Client: My target is a secreted protein from Streptomycetaceae, with this sequence: MRRTERTLAVTALTACALIGVATGPAAASGDVLLPHPGPEGLVWVEEWTGDGGVASGGAWEKLPTVLTVACEGGGDVRVTMSQESEVAAFTVDCPAGEAAVGSVTMDPGVVRSGSFVIGVDASADTIRWALTVTQPES

My starting minibinder has 66 residues: QGPIFVEFEGERLELPFVKDGENLLVTTEKKMSLKEAKRLMEVLRREFKKMPEYAGKNFSLLQKKQ

Computed backbone of the complex, before any changes:
Amino acid sequence: MRRTERTLAVTALTACALIGVATGPAAASGDVLLPHPGPEGLVWVEEWTGDGGVASGGAWEKLPTVLTVACEGGGDVRVTMSQESEVAAFTVDCPAGEAAVGSVTMDPGVVRSGSFVIGVDASADTIRWALTVTQPES
Amino acid sequence: QGPIFVEFEGERLELPFVKDGENLLVTTEKKMSLKEAKRLMEVLRREFKKMPEYAGKNFSLLQKKQ
Repeated sequence: MRRTERTLAVTALTACALIGVATGPAAASGDVLLPHPGPEGLVWVEEWTGDGGVASGGAWEKLPTVLTVACEGGGDVRVTMSQESEVAAFTVDCPAGEAAVGSVTMDPGVVRSGSFVIGVDASADTIRWALTVTQPES
Repeated sequence: QGPIFVEFEGERLELPFVKDGENLLVTTEKKMSLKEAKRLMEVLRREFKKMPEYAGKNFSLLQKKQ
């Protein structure tokens, strides 16, 4: 059974330079942090702990791109997405007792067709996180 | 899912991967620059293309920080 519908508290979209919006259900430790992104998904990292990096392909410049990260474990994660240069960056605060979610939506053309790299720098090696990249057609 | 074996810049790598529908996630313990990751992605694309069950799938490379 899902828990914790109270994660709506963090709604400040522009508190930082690049802002994520906390959305979706909070998960207790050990649960799935982000659901499968569906057929529009390019990347699904179901769970990772500590620092990580993701390289992927299949982006199409005519579509928007949504990069979503959920995390928990006390601390924060700094997320970057790059191609020739950085195209997005944001931070997600990771509460100790519950998961938080942040995301960025990039308009068509921001992410060029082809490959990209995502970096996740965790403030502690005990932070769990999950990540999706999608390109919705509508 | 099995590991995929590739030769990358003079080094033989054993890279585990998992399949999730139309996507593959390949994992490595190597810390790589963006440029290195792109080159390894090209090698992996060629190798997966040789394997009919994986040839049409998209894939991602997840690196583990040491």

What is the site like?

Consultant: It consists mostly of beta strands, with a glycine-rich stretch and hydrophobic residues including Val45, Trp48 and Val117. The binder's fifth strand pairs with the backbone of target Gly53 and Ala55. All structures and outcomes here are computed, with no measurements behind them.

Client: The first candidate is Asp20→Glu/Lys64→Arg. Binder Asp20, in strand three, hydrogen-bonds to target His36 and touches Trp44; Lys64, in strand five, rests on target Trp48. Is the predicted effect on affinity enhancing, neutral or detrimental?

Consultant: Enhancing, so this becomes the parent. Glu20 keeps the Trp44 contact but loses the hydrogen bond and nears the target's like-charged Glu46, while Arg64 stays on Trp48. These contacts don't explain the gain, and neither change can take sole credit.

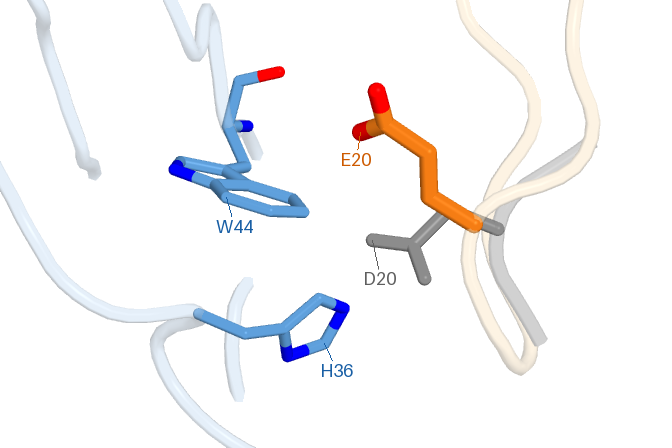
Asp20→Glu, with the old side chain gray, the new one orange, and target His36 and Trp44 blue. Throughout, dashed lines are the polar contacts of just the one model drawn; the text goes by what most predictions agree on, which may be fewer bonds.

Client: Summarise the predicted consequence of Asn58→Asp/Ser60→Asp. Loop residue Asn58 grazes target Leu42, Ser56 and Gly57, while Ser60 in strand five hydrogen-bonds to Ser56.

Consultant: Greatly reduced binding, with no reliable placement on the target. Two new carboxylates may be costly to strip of water against this uncharged patch.

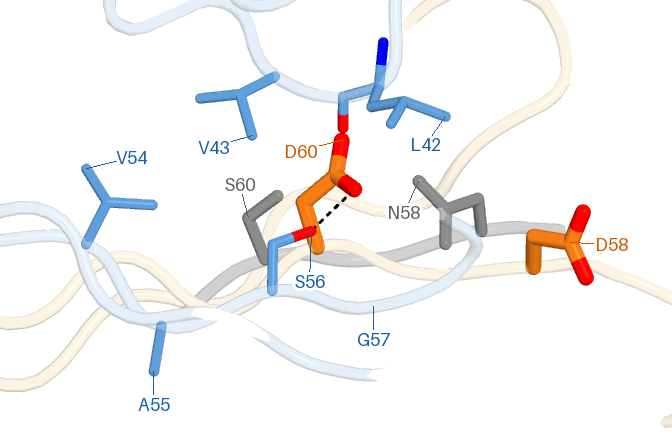
Asn58→Asp/Ser60→Asp near target Leu42, Ser56 and Gly57.

Client: Leu62, in strand five, lies against target Val45 and Trp48. I'd welcome your opinion on whether Leu62→Lys pushes predicted affinity up or down.

Consultant: Far down. No convincing complex emerges, probably because a charged amine suits that hydrophobic surface poorly.

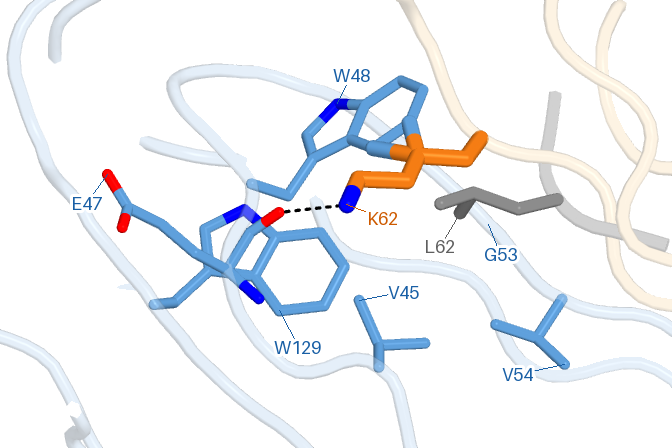
Leu62→Lys with target Val45, Trp48 and Trp129.

Client: Leu25, in strand four, only brushes target Trp44 and Val45. Hypothetically, would Leu25→Met make binding worse or better?

Consultant: Worse, as modelled, although methionine makes fuller contact with Val45. The contacts don't account for that; ordering a more flexible side chain may cost more than it returns.

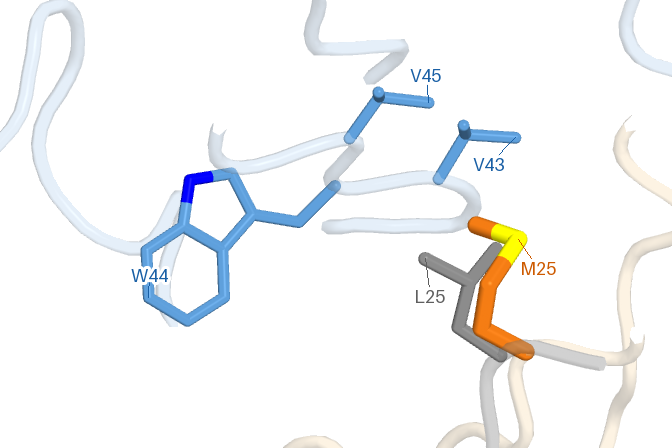
Leu25→Met beside target Val43, Trp44 and Val45.

Client: Leu34, in the helix, meets target Val117. How would you classify Leu34→Phe?

Consultant: Strongly detrimental to predicted binding, and the binder's position becomes uncertain. A rigid ring is perhaps too bulky where the helix meets the target.

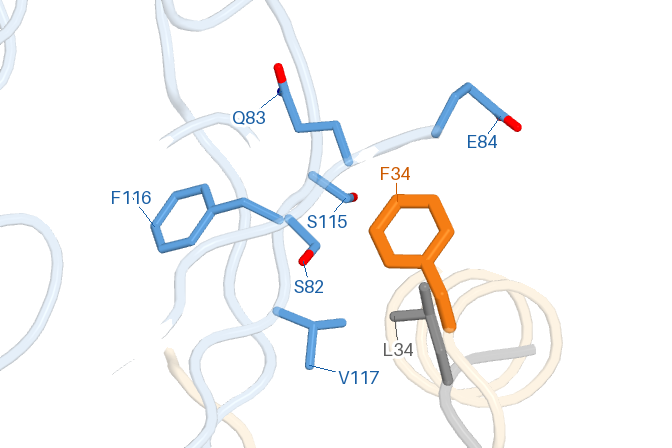
Leu34→Phe with target Gln83, Ser115 and Val117.

Client: Leu61, in strand five, shares a backbone hydrogen bond with target Ala55. Sum up what Leu61→Tyr does.

Consultant: Much weaker expected binding, without a trustworthy bound structure. Tyrosine offers the same backbone groups, so its larger side chain may disturb how the strand sits.

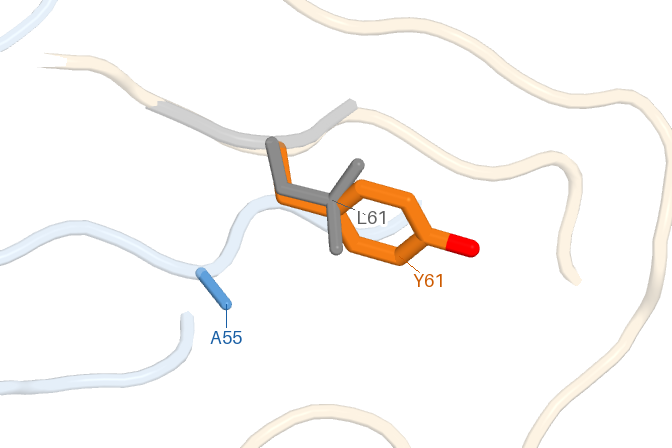
Leu61→Tyr beside target Ala55.

Client: Arg64 lies on target Trp48. Does Arg64→Leu move affinity up or down?

Consultant: Sharply down in the prediction, leaving no dependable contacts to inspect. The cause is unclear, but a hydrophobic residue beside tryptophan is evidently no automatic gain.

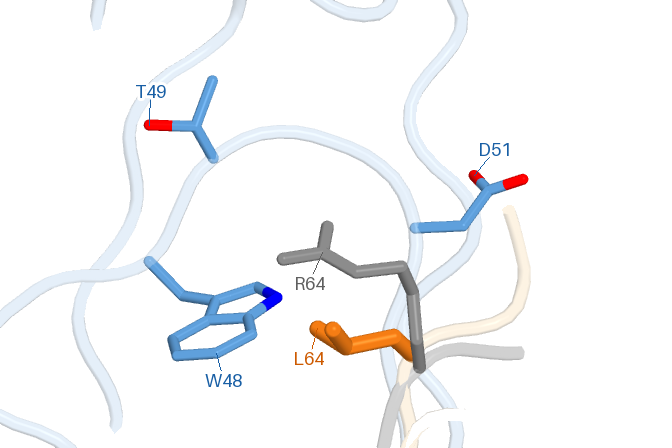
Arg64→Leu with target Trp48, Thr49 and Asp51.

Client: Would Leu61→Ala/Arg64→Lys bind worse or better? Leu61 pairs with target Ala55, and Arg64 contacts target Trp48.

Consultant: Far worse, by prediction, with no settled binding mode. The starting design accommodates Lys64, so I suspect alanine leaves too little bulk to support the strand, though the changes aren't separated.

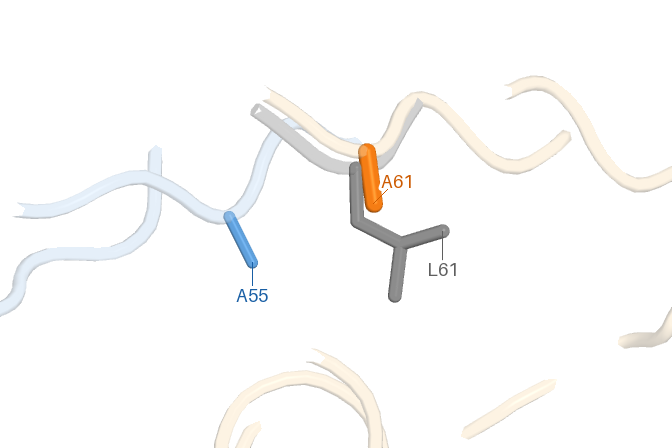
The Leu61→Ala change beside target Ala55.

Client: Classify Leu62→Tyr, which replaces the leucine against target Val45 and Trp48.

Consultant: Highly detrimental to computed affinity, and no credible complex forms. This patch may lack room for the ring or a partner for its hydroxyl.

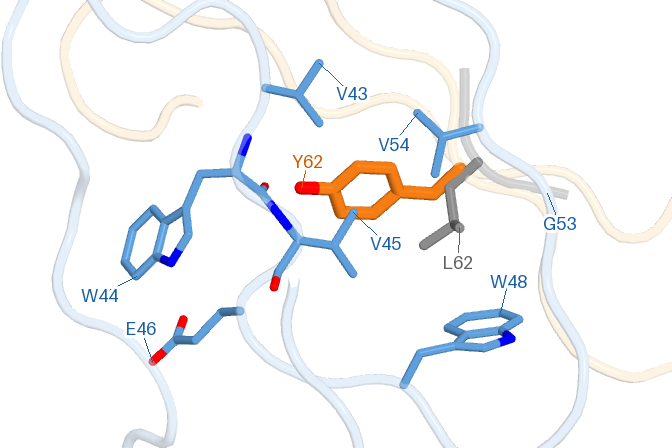
Leu62→Tyr laid onto the parent's pose, with target Val45, Trp48 and Val54.

Client: Summarise Ser60→Asp alone, at the serine that hydrogen-bonds to target Ser56.

Consultant: Greatly reduced predicted binding, again without reliable docking. This change is therefore damaging even with Asn58 intact. A small neutral hydroxyl probably fits beside the paired strands where a carboxylate cannot.

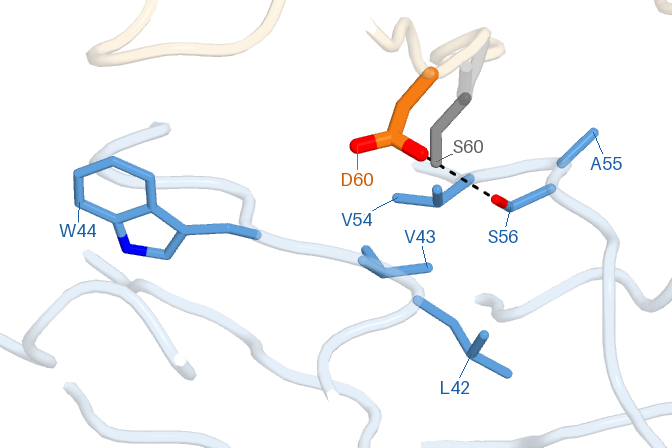
Ser60→Asp near target Leu42, Ala55 and Ser56.

Client: Gln63, in strand five, rests against target Gly53 and shares a backbone hydrogen bond with it. In your opinion, does Gln63→Phe send affinity up or down?

Consultant: Up by a large predicted margin, making this the parent. Phe63 keeps both interactions and adds target Val54, while binder Lys65 gains contact with target Asp121. Glycine has no side chain, so it plausibly leaves a flat surface for the ring to cover.

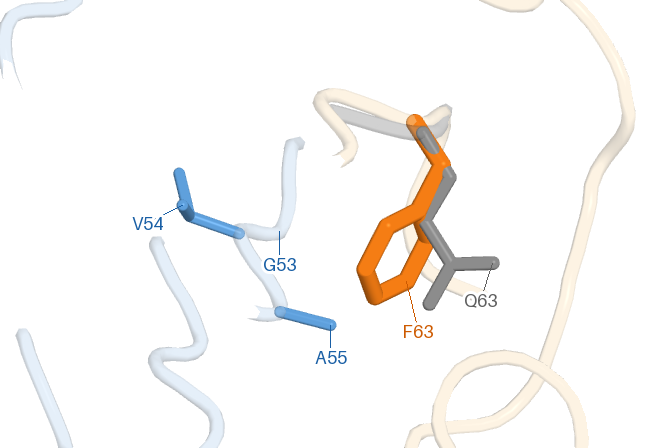
Gln63→Phe with target Gly53, Val54 and Ala55.

Client: Loop residue Glu29 leans on target Trp48. Would Glu29→Asn make binding worse or better?

Consultant: Neither, as far as the prediction shows, so the parent stays. Asn29 only skims Trp48, suggesting that this contact and the charge contribute little.

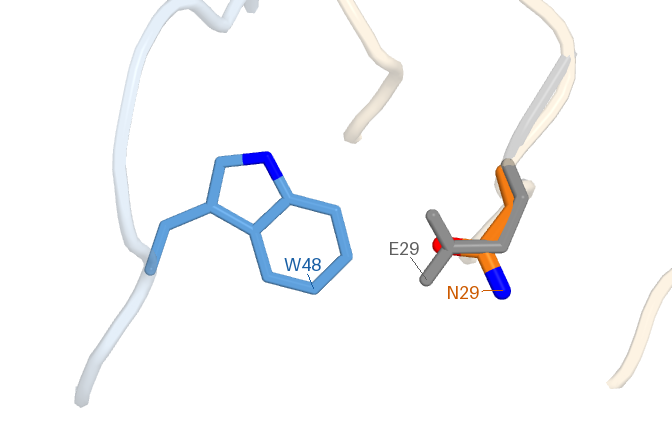
Glu29→Asn beside target Trp48.

Client: Take Met41→Ile/Arg64→Lys. Helix residue Met41 touches target Ala55 and Ser56; Arg64 lies on target Trp48 and, in this parent, hydrogen-bonds to the Thr49 backbone. Enhancing, neutral or detrimental?

Consultant: Detrimental to modelled affinity. Ile41 keeps only Ala55, Lys64 keeps only Trp48, and binder Thr27 loses its contact with Trp48. Isoleucine's shorter reach may matter, but the blame can't be assigned to either change.

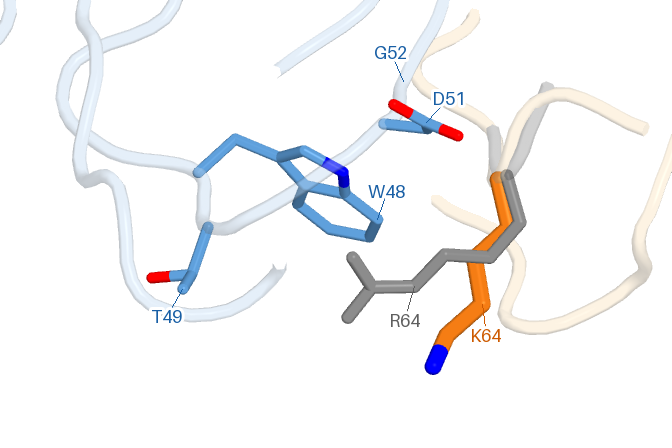
The Arg64→Lys change with target Trp48, Thr49, Asp51 and Gly52.

Client: What is the consequence of Leu61→Arg/Leu62→Phe? The first leucine pairs with target Ala55, and the second meets target Val45 and Trp48.

Consultant: Much poorer predicted binding, with no well-defined complex. Either change could be responsible, since both positions seem sensitive to side-chain shape.

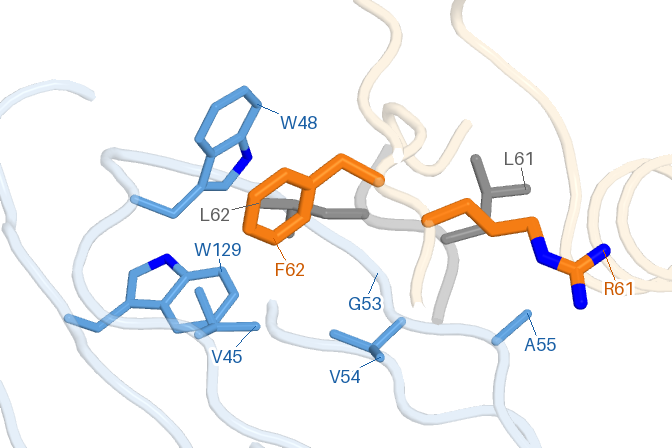
Leu61→Arg/Leu62→Phe laid onto the parent's pose, with target Val45, Trp48 and Ala55.

Client: Given Arg64's contacts with target Trp48 and the Thr49 backbone, does Arg64→Ala push affinity up or down?

Consultant: Neither direction, it seems from the prediction, and the parent keeps arginine. Ala64 makes only glancing contact with target Trp48, Asp51 and Gly52, and binder Thr27 comes away from Trp48. Arginine's contacts thus look dispensable here. Leucine's poor showing may reflect its branched shape, or a parent that lacks Phe63.

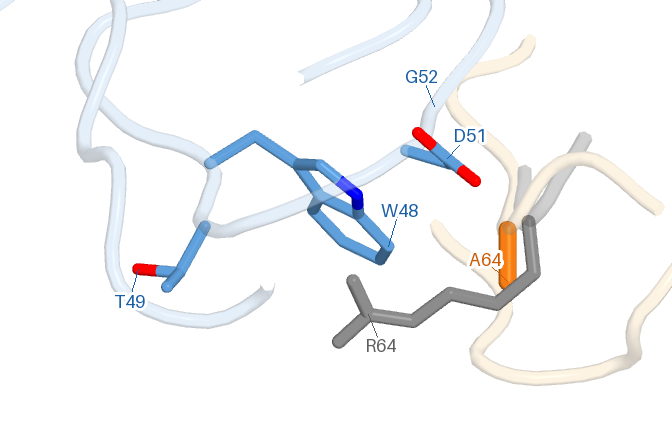
Arg64→Ala with target Trp48, Thr49, Asp51 and Gly52.

Client: Met41 sits against target Ala55 and Ser56. Hypothetically, would Met41→Arg bind worse or better?

Consultant: Better, as computed, and it is carried forward. Arg41 keeps both contacts, and binder Phe63 now reaches target Val117. Arginine's long, unbranched stem may stand in for methionine while its charged tip stays hydrated, though the source of the gain is uncertain.

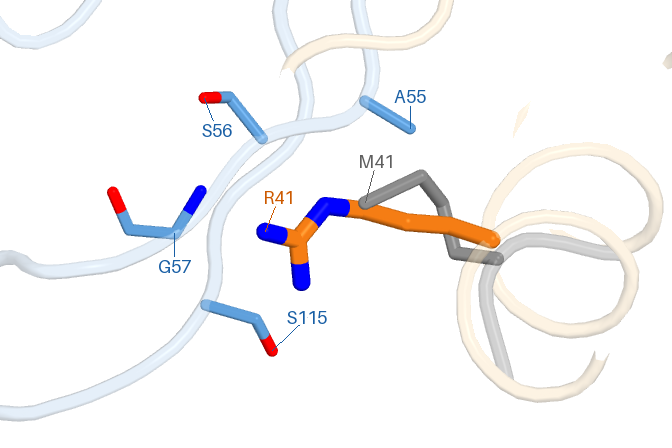
Met41→Arg with target Ala55, Ser56, Gly57 and Ser115.

Client: Which candidate is best overall?

Consultant: The one carrying Asp20→Glu/Met41→Arg/Gln63→Phe/Lys64→Arg, which has a confidently modelled interface and is predicted to bind far better than the start. Its sequence is: QGPIFVEFEGERLELPFVKEGENLLVTTEKKMSLKEAKRLREVLRREFKKMPEYAGKNFSLLFRKQ

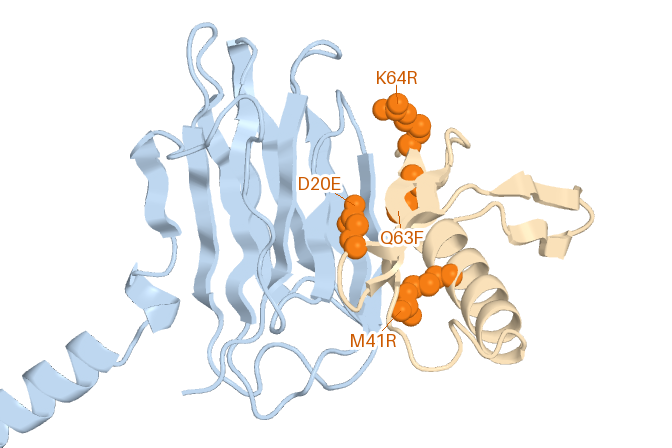
The whole final complex, with the target pale blue, the binder pale orange and side chains that differ from the start as orange spheres.

Client: What does this target want from a binder?

Consultant: The predictions favor a strand that pairs with target Gly53 and Ala55 and carries closely fitting side chains. On the binder, that means a small neutral serine at 60 to hydrogen-bond with target Ser56, leucine at 61, leucine at 62 against target Val45 and Trp48, and phenylalanine at 63 across target Gly53, Val54 and Val117.

In the binder's helix, they favor leucine at 34 and a long side chain at 41, with arginine the best of those tried. Glu20 and Arg64 are favored as a pair, although alanine serves about as well at 64 with Phe63 present. Position 29 accepts glutamate or asparagine.

The changes to avoid, on these predictions, are aspartate at 60, lysine at 62, aromatic rings at 34, 61 or 62, methionine at 25 and leucine at 64.